# A nanobody interface on a Rhodanobacter DUF2384 protein

A helix-borne tryptophan, neighboured by aliphatic side chains and acidic residues, marks the site considered here. The target is a DUF2384 domain-containing protein from an unclassified Rhodanobacter, possibly just one domain of it, and the binder is a 125-residue nanobody. Every structure and outcome below is computed, with no input from binding experiments.

Target sequence: MGSSIESRRDEAIPSLPADERQAVFRAALRIERDPREATGWYLHTRIAELDDLTAAQLVACGRAAEVMRFLEAVCSGARD

Starting nanobody: QVQLVETGGGLVQAGGSLRLSCAASGRTGRVLVYAWFRQAPGTEREFVALIKWYGSTYYADSVKGRFVISRDNDKNMAYLQMNSLKSEDTAIYYCGAIVGQSPVGKGDPSDYDYWGQGTQVTVSS

Predicted starting complex, target first:
Amino acid sequence: MGSSIESRRDEAIPSLPADERQAVFRAALRIERDPREATGWYLHTRIAELDDLTAAQLVACGRAAEVMRFLEAVCSGARD
Amino acid sequence: QVQLVETGGGLVQAGGSLRLSCAASGRTGRVLVYAWFRQAPGTEREFVALIKWYGSTYYADSVKGRFVISRDNDKNMAYLQMNSLKSEDTAIYYCGAIVGQSPVGKGDPSDYDYWGQGTQVTVSS
């Protein structure tokens, strides 16, 4: 029984696919040059626009695409 | 094209308070970093405080505990609450903004994409 695929409910340290985590981290690095700060943001900063959850929690809940769209909006800033 | 306009400067007695505002206009994207720098005559521009797009803040040691930086993303505003002012706080205060990529730490003045024209703060004893 392989229920660990789904770590959406257990938010402590998710055992998520590395590629989703890495995609979000790479997107964050386009905005935040310092990898330590990008990591801190990923793990600890609650995103008000996304139910006040951290990027890590969102990825664990299968909501990585929402984090990617949020970062694209922050990064692009160029809606002008 | 972002324009930054500082307001709130003026003359204040030592021990007093001022609140500086920085209004960003010209586009509606998120500013990644707002910072305040200051410059007194005959000195180099000195870092005061910054706030990043996700709310992380950094302060110069000389103002820590007395100044508070904040931002309102909906209004494209940054603020510097300056309390317990001292004569050595007398300077022109400049708002700087980064829209491209947030630097390591406070960065240096060349990392900032836009600057305001400054607002004078004078603390009399």
């Amino acid at each position: 029984m392989g229920s660990s695929i789904e770590s959406r409910r257990d938010e402590a340290i998710p055992s998520l696919p590395a590629d989703e985590r890495q995609a979000v981290f790479r997107a964050a690095l386009r905005i935040e040059r310092d990898p330590r700060e990008a990591t801190g943001w990923y793990l600890h900063t609650r995103i008000a626009e996304l139910d006040d959850l951290t990027a890590a929690q969102l990825v664990a809940c299968g909501r990585a695409a929402e984090v990617m769209r949020f970062l694209e909006a922050v990064c692009s800033g160029a809606r002008d | 094209q972002v324009q930054l306009v500082e307001t709130g400067g003026g003359l204040v007695q030592a021990g007093g308070s001022l609140r500086l505002s920085c209004a960003a206009s010209g586009r509606t994207g998120r500013v990644l970093v707002y910072a305040w720098f200051r410059q007194a005559p005959g000195t180099e521009r000195e870092f005061v405080a910054l706030i990043k797009w996700y709310g992380s803040t950094y302060y110069a040691d000389s103002v820590k505990g007395r100044f508070v930086i904040s931002r309102d993303n909906d209004k494209n505003m940054a603020y510097l609450q300056m309390n317990s002012l001292k004569s050595e706080d007398t300077a022109i205060y400049y708002c700087g903004a980064i829209v491209g990529q947030s630097p390591v730490g406070k960065g240096d003045p060349s990392d900032y994409d836009y600057w305001g024209q400054g607002t004078q703060v004078t603390v009399s004893s």

Numbering runs sequentially along each chain and follows no antibody scheme. That tryptophan, the target's W41, lies with I31, F70 and V74 against the binder's W53 in CDR2. CDR3 runs along the target's I31 to D34, while CDR1 reaches its E49, V74 and D80. Each round mutates the parent, meaning the top-ranked design at that point, and all mutations are in the binder.

## CDR3 and CDR1 at the edges of the site

The first round makes G100D/Q101A in CDR3. G100 has no stable contact, whereas Q101 hydrogen-bonds to the target's L29 backbone and rests on its I31 and R33. The variant ranks better and becomes the parent. D100 only grazes the target, A101 keeps the R33 contact, and the binder's K106 gains a salt bridge to E37. The glutamine's hydrogen bond appears dispensable, though neither mutation can be credited alone.

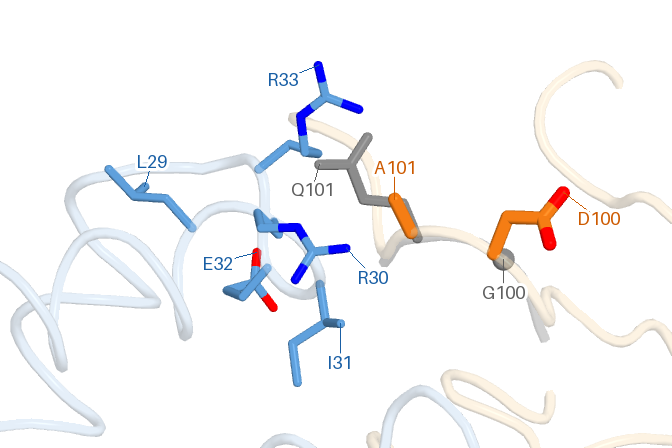
G100D/Q101A near the target's L29 to R33, with old side chains gray, new ones orange and target residues blue. Throughout, dashed lines are the polar contacts of just the one model drawn; the text goes by what most predictions agree on, which may be fewer bonds.

L32I/Y114W changes a CDR1 leucine lying against the target's I31 and a CDR3 tyrosine with no lasting contact. This pair scores above the parent and is carried forward. I32 still meets I31, now joined by A101, while W114 finds no steady partner and the binder's Y54 loses a hydrogen bond to E32. A snugger fit around I31 is possible, but the contacts explain little.

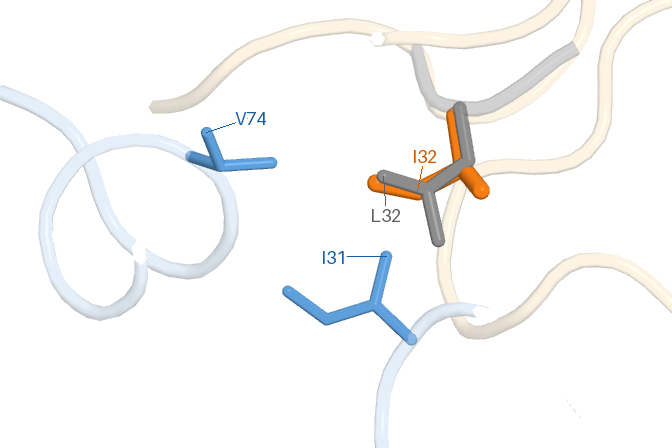
L32I beside the target's I31 and V74.

In G29L/V104M, the CDR1 glycine shares a backbone hydrogen bond with the target's S76, and the CDR3 valine lies on its R33 and D34. The result ranks far worse. L29 loses that bond, M104 retains only D34, and the binder's R30 loses its salt bridge to E49, suggesting that CDR1 has been displaced.

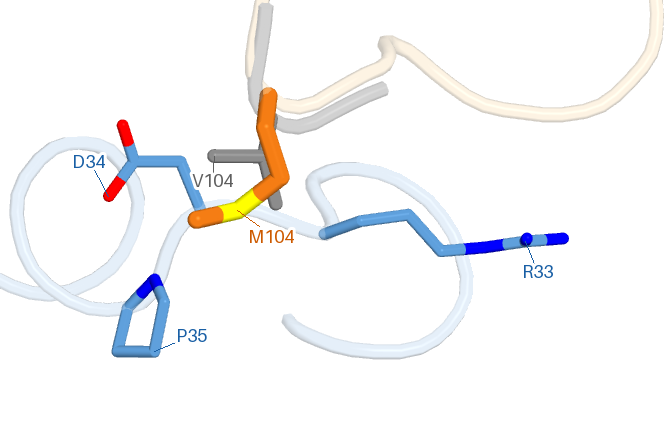
V104M with the target's R33, D34 and P35.

G29S alters the same S76-bonded glycine on its own, and scores below the parent. Serine brushes the target's A73, S76 and G77 without the backbone bond. Since both replacements lose it, the loop probably needs glycine's small size or conformational freedom here.

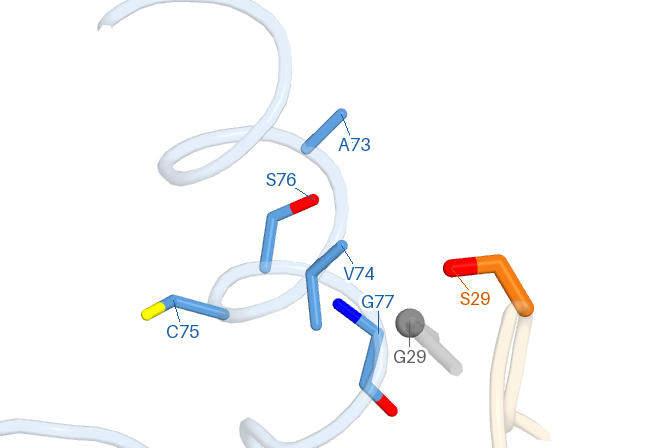
G29S alongside the target's A73 to G77.

## CDR2, CDR3 and the surface around W41

Y54G removes a CDR2 ring that covers the target's W41 and T45 and hydrogen-bonds to its E37. The design ranks far worse. Glycine hardly reaches W41 or T45, and the K106 salt bridge to E37 also disappears. Tyrosine likely suits this spot by pairing a broad nonpolar face with a hydroxyl for the nearby carboxylate.

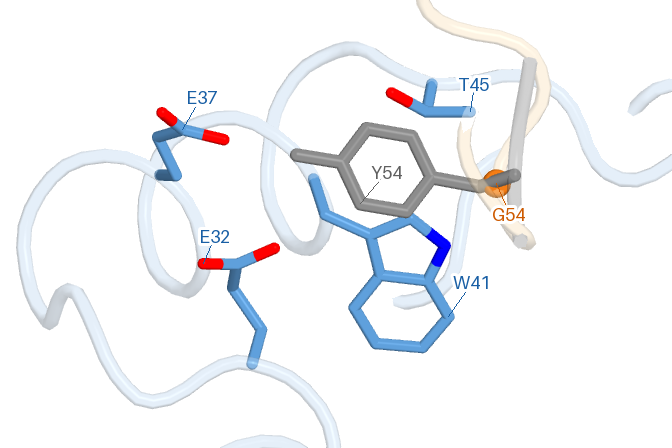
Y54G near the target's E37, W41 and T45.

A101Y/V104G acts in CDR3, where A101 touches the target's I31 and R33, and V104 its R33 and D34. The variant scores about level with the parent, which stays. Y101 keeps the same partners, while G104 makes only faint contact. The target's E37 gains a hydrogen bond from the binder's G105 backbone but loses its links to Y54 and K106, so gains and losses may cancel.

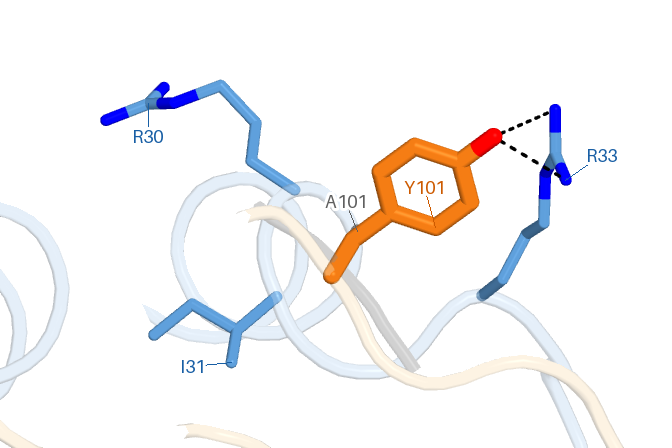
A101Y against the target's R30, I31 and R33.

W53Q/V104L replaces that valine again, together with the CDR2 tryptophan seated on the target's I31, W41, F70, L71 and V74. The pair scores far below the parent. The nanobody docks differently, with Q53 merely skimming E37 and L104 moving onto A28, I31, E32 and W41. Plausibly, a polar amide cannot hold the hydrophobic patch and leucine takes over part of it.

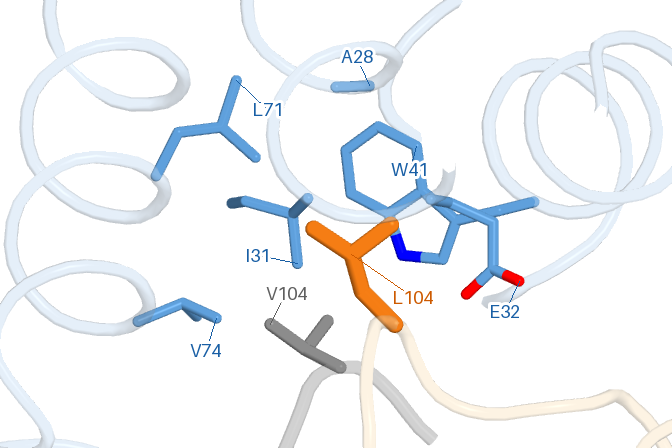
V104L near the target's A28, I31, E32 and W41, with the parent laid onto the variant's pose.

W53M/Y54S changes both CDR2 aromatics, the tryptophan on the hydrophobic patch and the tyrosine on the target's E37, W41 and T45. It ranks far worse, and no reliable binding arrangement is predicted. Methionine is nonpolar, but together with serine it probably offers too little rigid surface to cover W41.

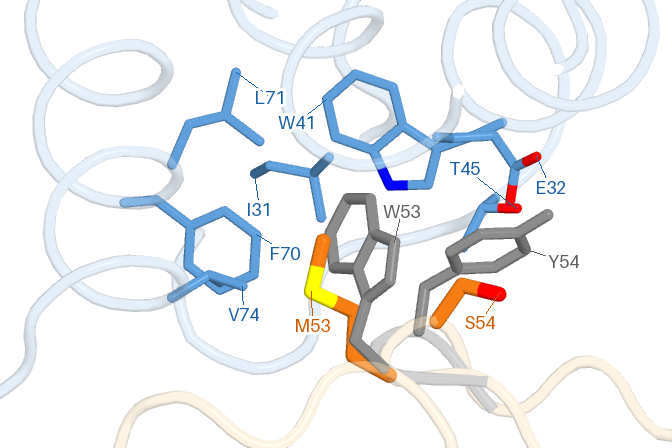
W53M/Y54S laid onto the parent's pose, near the target's I31, W41, T45 and V74.

## CDR1 and the target's C-terminal tail

R27V concerns a CDR1 arginine that pairs with the target's D80 in the starting design but has no persistent contact in the parent. The variant ranks far better and is the new parent. The backbones of the binder's V27, G26 and Q1 now hydrogen-bond to the target's R79, and V2 settles against A78, although W53 loses touch with F70. Removing a long, positive side chain may let the tail, itself carrying an arginine, lie along the nanobody.

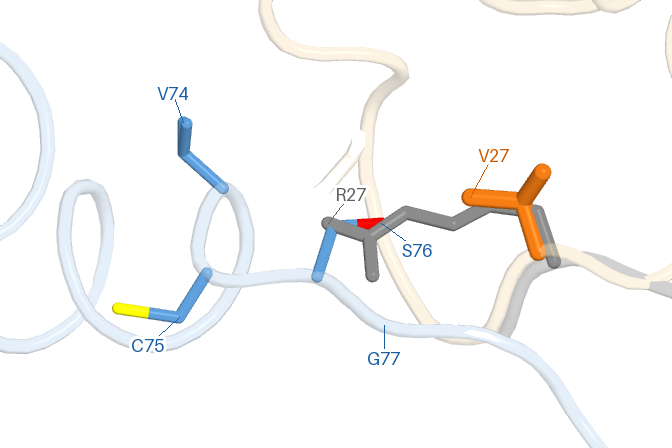
R27V with the target's V74 to G77.

V27Y/R30I replaces this R79-bonded valine and the binder's R30, which forms a salt bridge with E49, leans on F70 and V74, and bonds through its backbone to V74 and S76. The design scores far below the parent. Y27 has no regular partner, I30 touches V74 and R79 without polar bonds, and the tail contacts of Q1, V2 and G26 vanish. Bulk at 27, the lost charge pair, or both could be responsible.

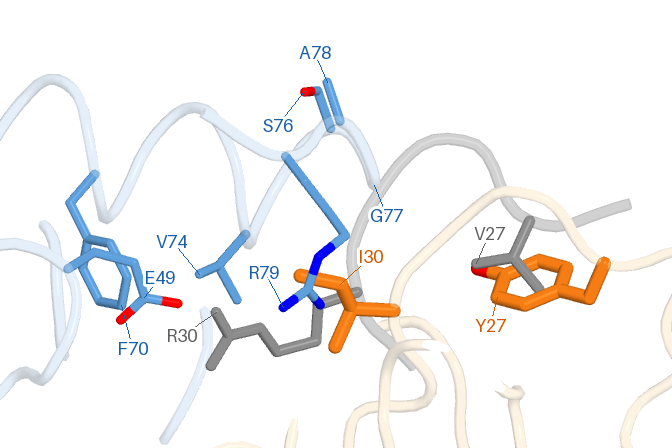
V27Y/R30I near the target's E49, F70, V74 and R79.

## CDR3 and its neighbours across the site

In A101E/W114Y, the alanine rests on the target's I31 and R33, and the tryptophan by now lies against its A78. The pair ranks worse. E101 does form a salt bridge with R33, but Y114 scarcely reaches A78, and the binder's G29 and V99 lose their contacts with S76 and G77. The added charge pair seems not to offset a looser tail.

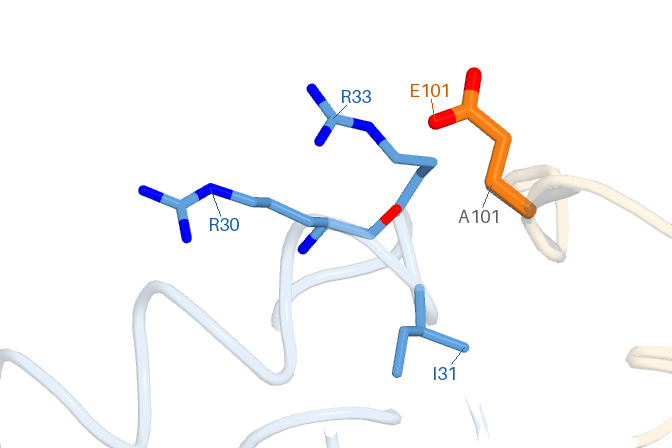
A101E beside the target's R30, I31 and R33.

S56K/S102T changes a CDR2 serine just within reach of the target's E37, and a CDR3 serine bonded to the backbone of its I31 and R33 and to E32. The ranking is essentially unchanged, and the parent is kept. T102 maintains similar hydrogen bonds, while K56 and K52 both form salt bridges with E37. These may add little because that glutamate already has partners.

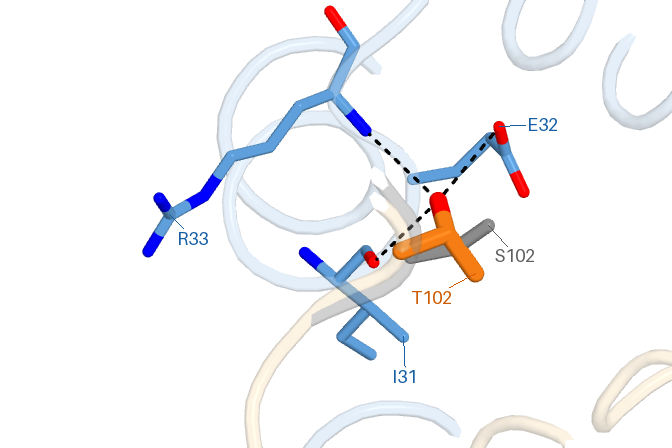
S102T along the target's I31, E32 and R33.

T28L/W53F alters a CDR1 threonine that hydrogen-bonds to the target's G77 and lies on R79, plus the tryptophan on its I31, W41, L71 and V74. This variant scores far below the parent and yields no trustworthy pose. Leucine lacks threonine's hydroxyl and phenylalanine has a smaller ring system, so either contact region, or both, may have suffered.

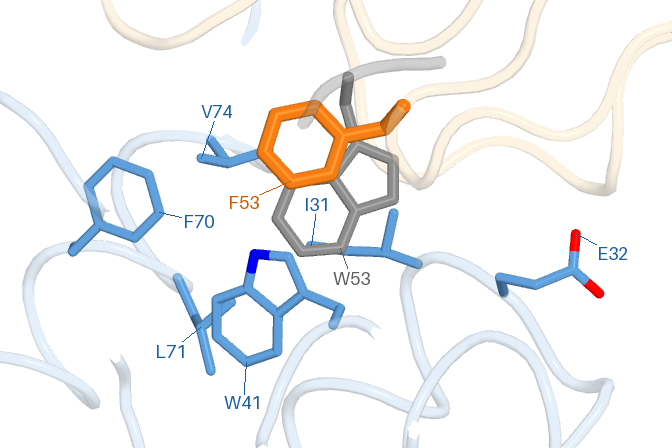
W53F among the target's I31, W41, L71 and V74.

With D100S, a CDR3 aspartate that only skirts the target's R30 and S76 loses its charge. It ranks on a par with the parent and is not adopted. Serine stays just as peripheral, suggesting that the charge contributes little here.

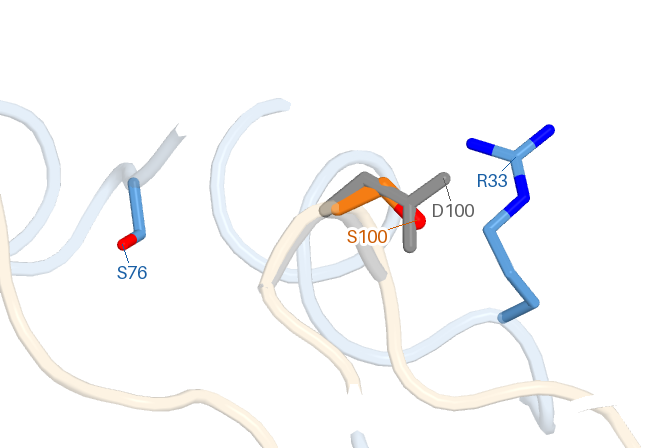
D100S with the target's R33 and S76.

V31F enlarges a CDR1 residue in marginal contact with the target's S76, and it scores below the parent. The ring gains no real contact, while the binder's I32 leaves S76 and W114 leaves A78. The extra bulk may disturb neighbours that hold the tail.

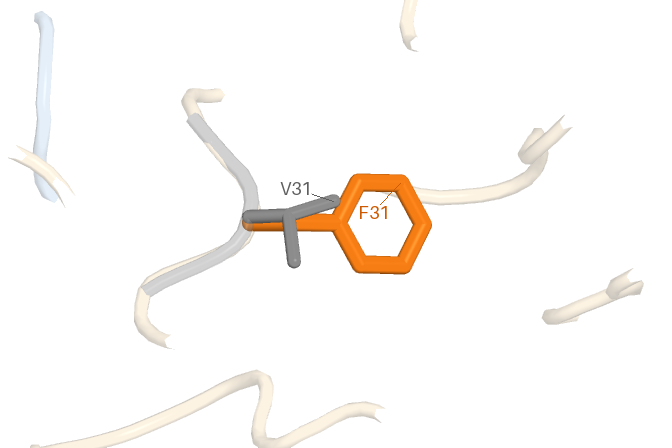
V31F, with no target residue close enough to be drawn.

## The hydrophobic patch and the base of the tail

I32K/Y54S replaces the CDR1 isoleucine touching the target's I31 and S76, and the CDR2 tyrosine on its E37, W41 and T45. The combination ranks far worse. The pose shifts: K32 meets V74 and bonds to the C75 backbone, S54 retains only W41, and Q1, V2 and G26 release the tail. A charge beside nonpolar residues and the missing ring are both plausible causes.

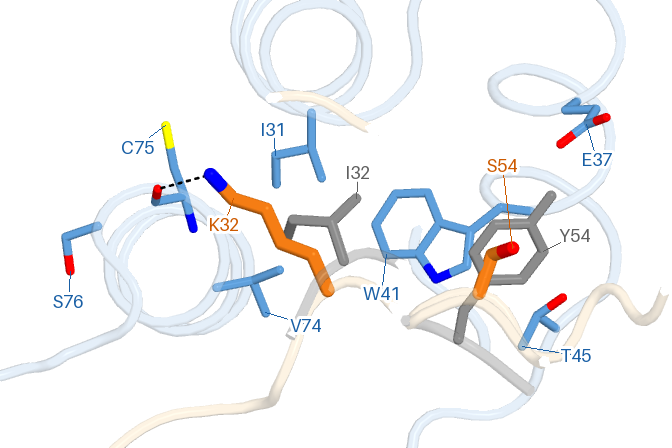
I32K/Y54S near the target's I31, W41, V74 and C75.

Y54N puts an amide in place of the same tyrosine, again the partner of the target's E37, W41 and T45. It scores far below the parent, with no dependable pose. Asparagine can donate hydrogen bonds, but like glycine and serine it probably lacks the reach and ring surface to serve both E37 and W41.

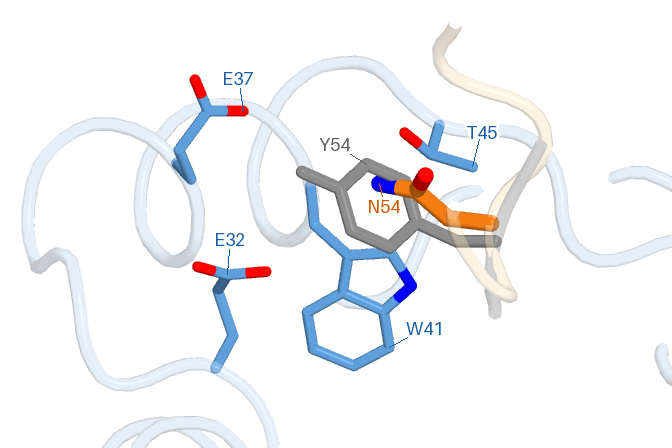
Y54N laid onto the parent's pose, near the target's E37, W41 and T45.

W53N/S56K exchanges the tryptophan on the hydrophobic patch and the serine at the fringe of the target's E37. The variant ranks far worse, and the complex cannot be modelled with confidence. Because S56K was tolerated alongside S102T, the small, polar residue at 53 is the likelier cause.

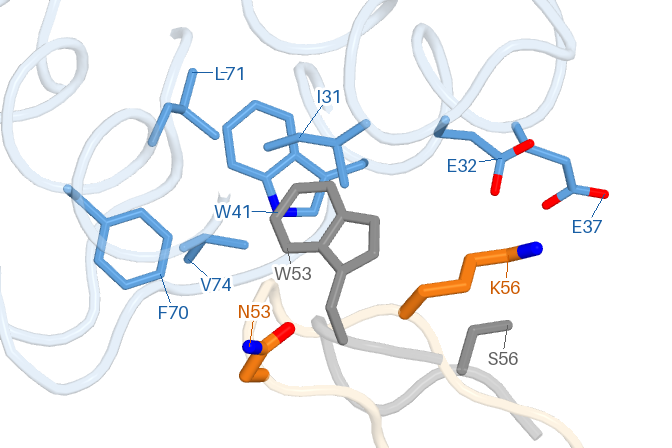
W53N/S56K near the target's I31, E37, W41 and V74.

V99K introduces a charge where a CDR3 valine rests on the target's G77, and the design scores far below the parent. Lysine hydrogen-bonds to the C75 backbone, but Q1, V2 and G26 lose their hold on A78 and R79. Its long side chain may intrude where the tail would lie.

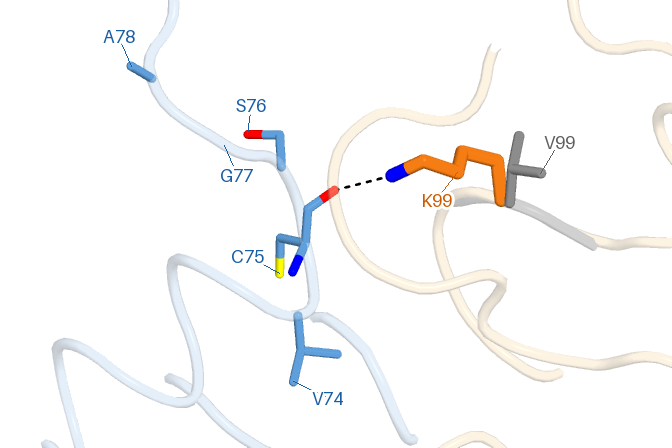
V99K beside the target's V74 to A78.

## What this target wants from a binder

The best design overall is the parent established by R27V, which carries R27V/L32I/G100D/Q101A/Y114W. It ranks far better than the start, and its interface is predicted with confidence.

Final nanobody: QVQLVETGGGLVQAGGSLRLSCAASGVTGRVIVYAWFRQAPGTEREFVALIKWYGSTYYADSVKGRFVISRDNDKNMAYLQMNSLKSEDTAIYYCGAIVDASPVGKGDPSDYDWWGQGTQVTVSS

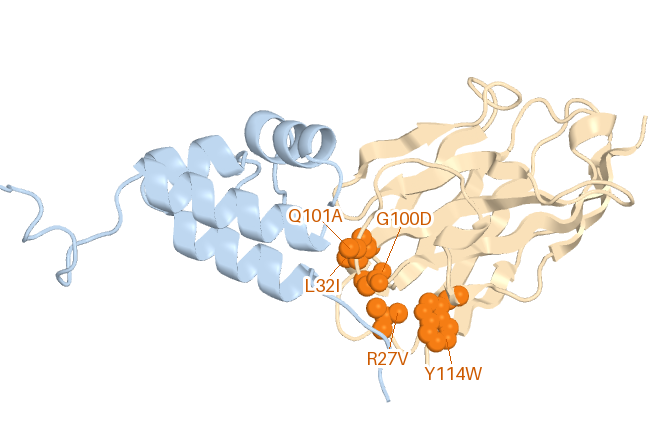
The whole final complex, with the target pale blue, the binder pale orange and side chains that differ from the start as orange spheres.

The predictions favor two large aromatics in CDR2: W53 on the target's I31, W41, L71 and V74, and Y54 across its W41 and T45 with a hydroxyl for E37. The evidence is firmer for Y54, since W53 is only ever changed in company.

They also favor a close, backbone-led fit to the target's tail from S76 to R79. This goes with compact valines at binder positions 27, 31 and 99 and glycine at 29, and is probably helped by T28, a nonpolar I32, W114 against A78, and R30 paired with the target's E49.

Along the target's I31 to R33, a small hydroxyl residue at binder position 102 preserves the hydrogen bonds, while position 100 accepts aspartate or serine. The changes to avoid are shrinking the CDR2 rings, adding a side chain at 29, and placing bulk or positive charge beside the tail. Extra salt bridges to the target's R33 or E37 bring no predicted advantage in the combinations tried.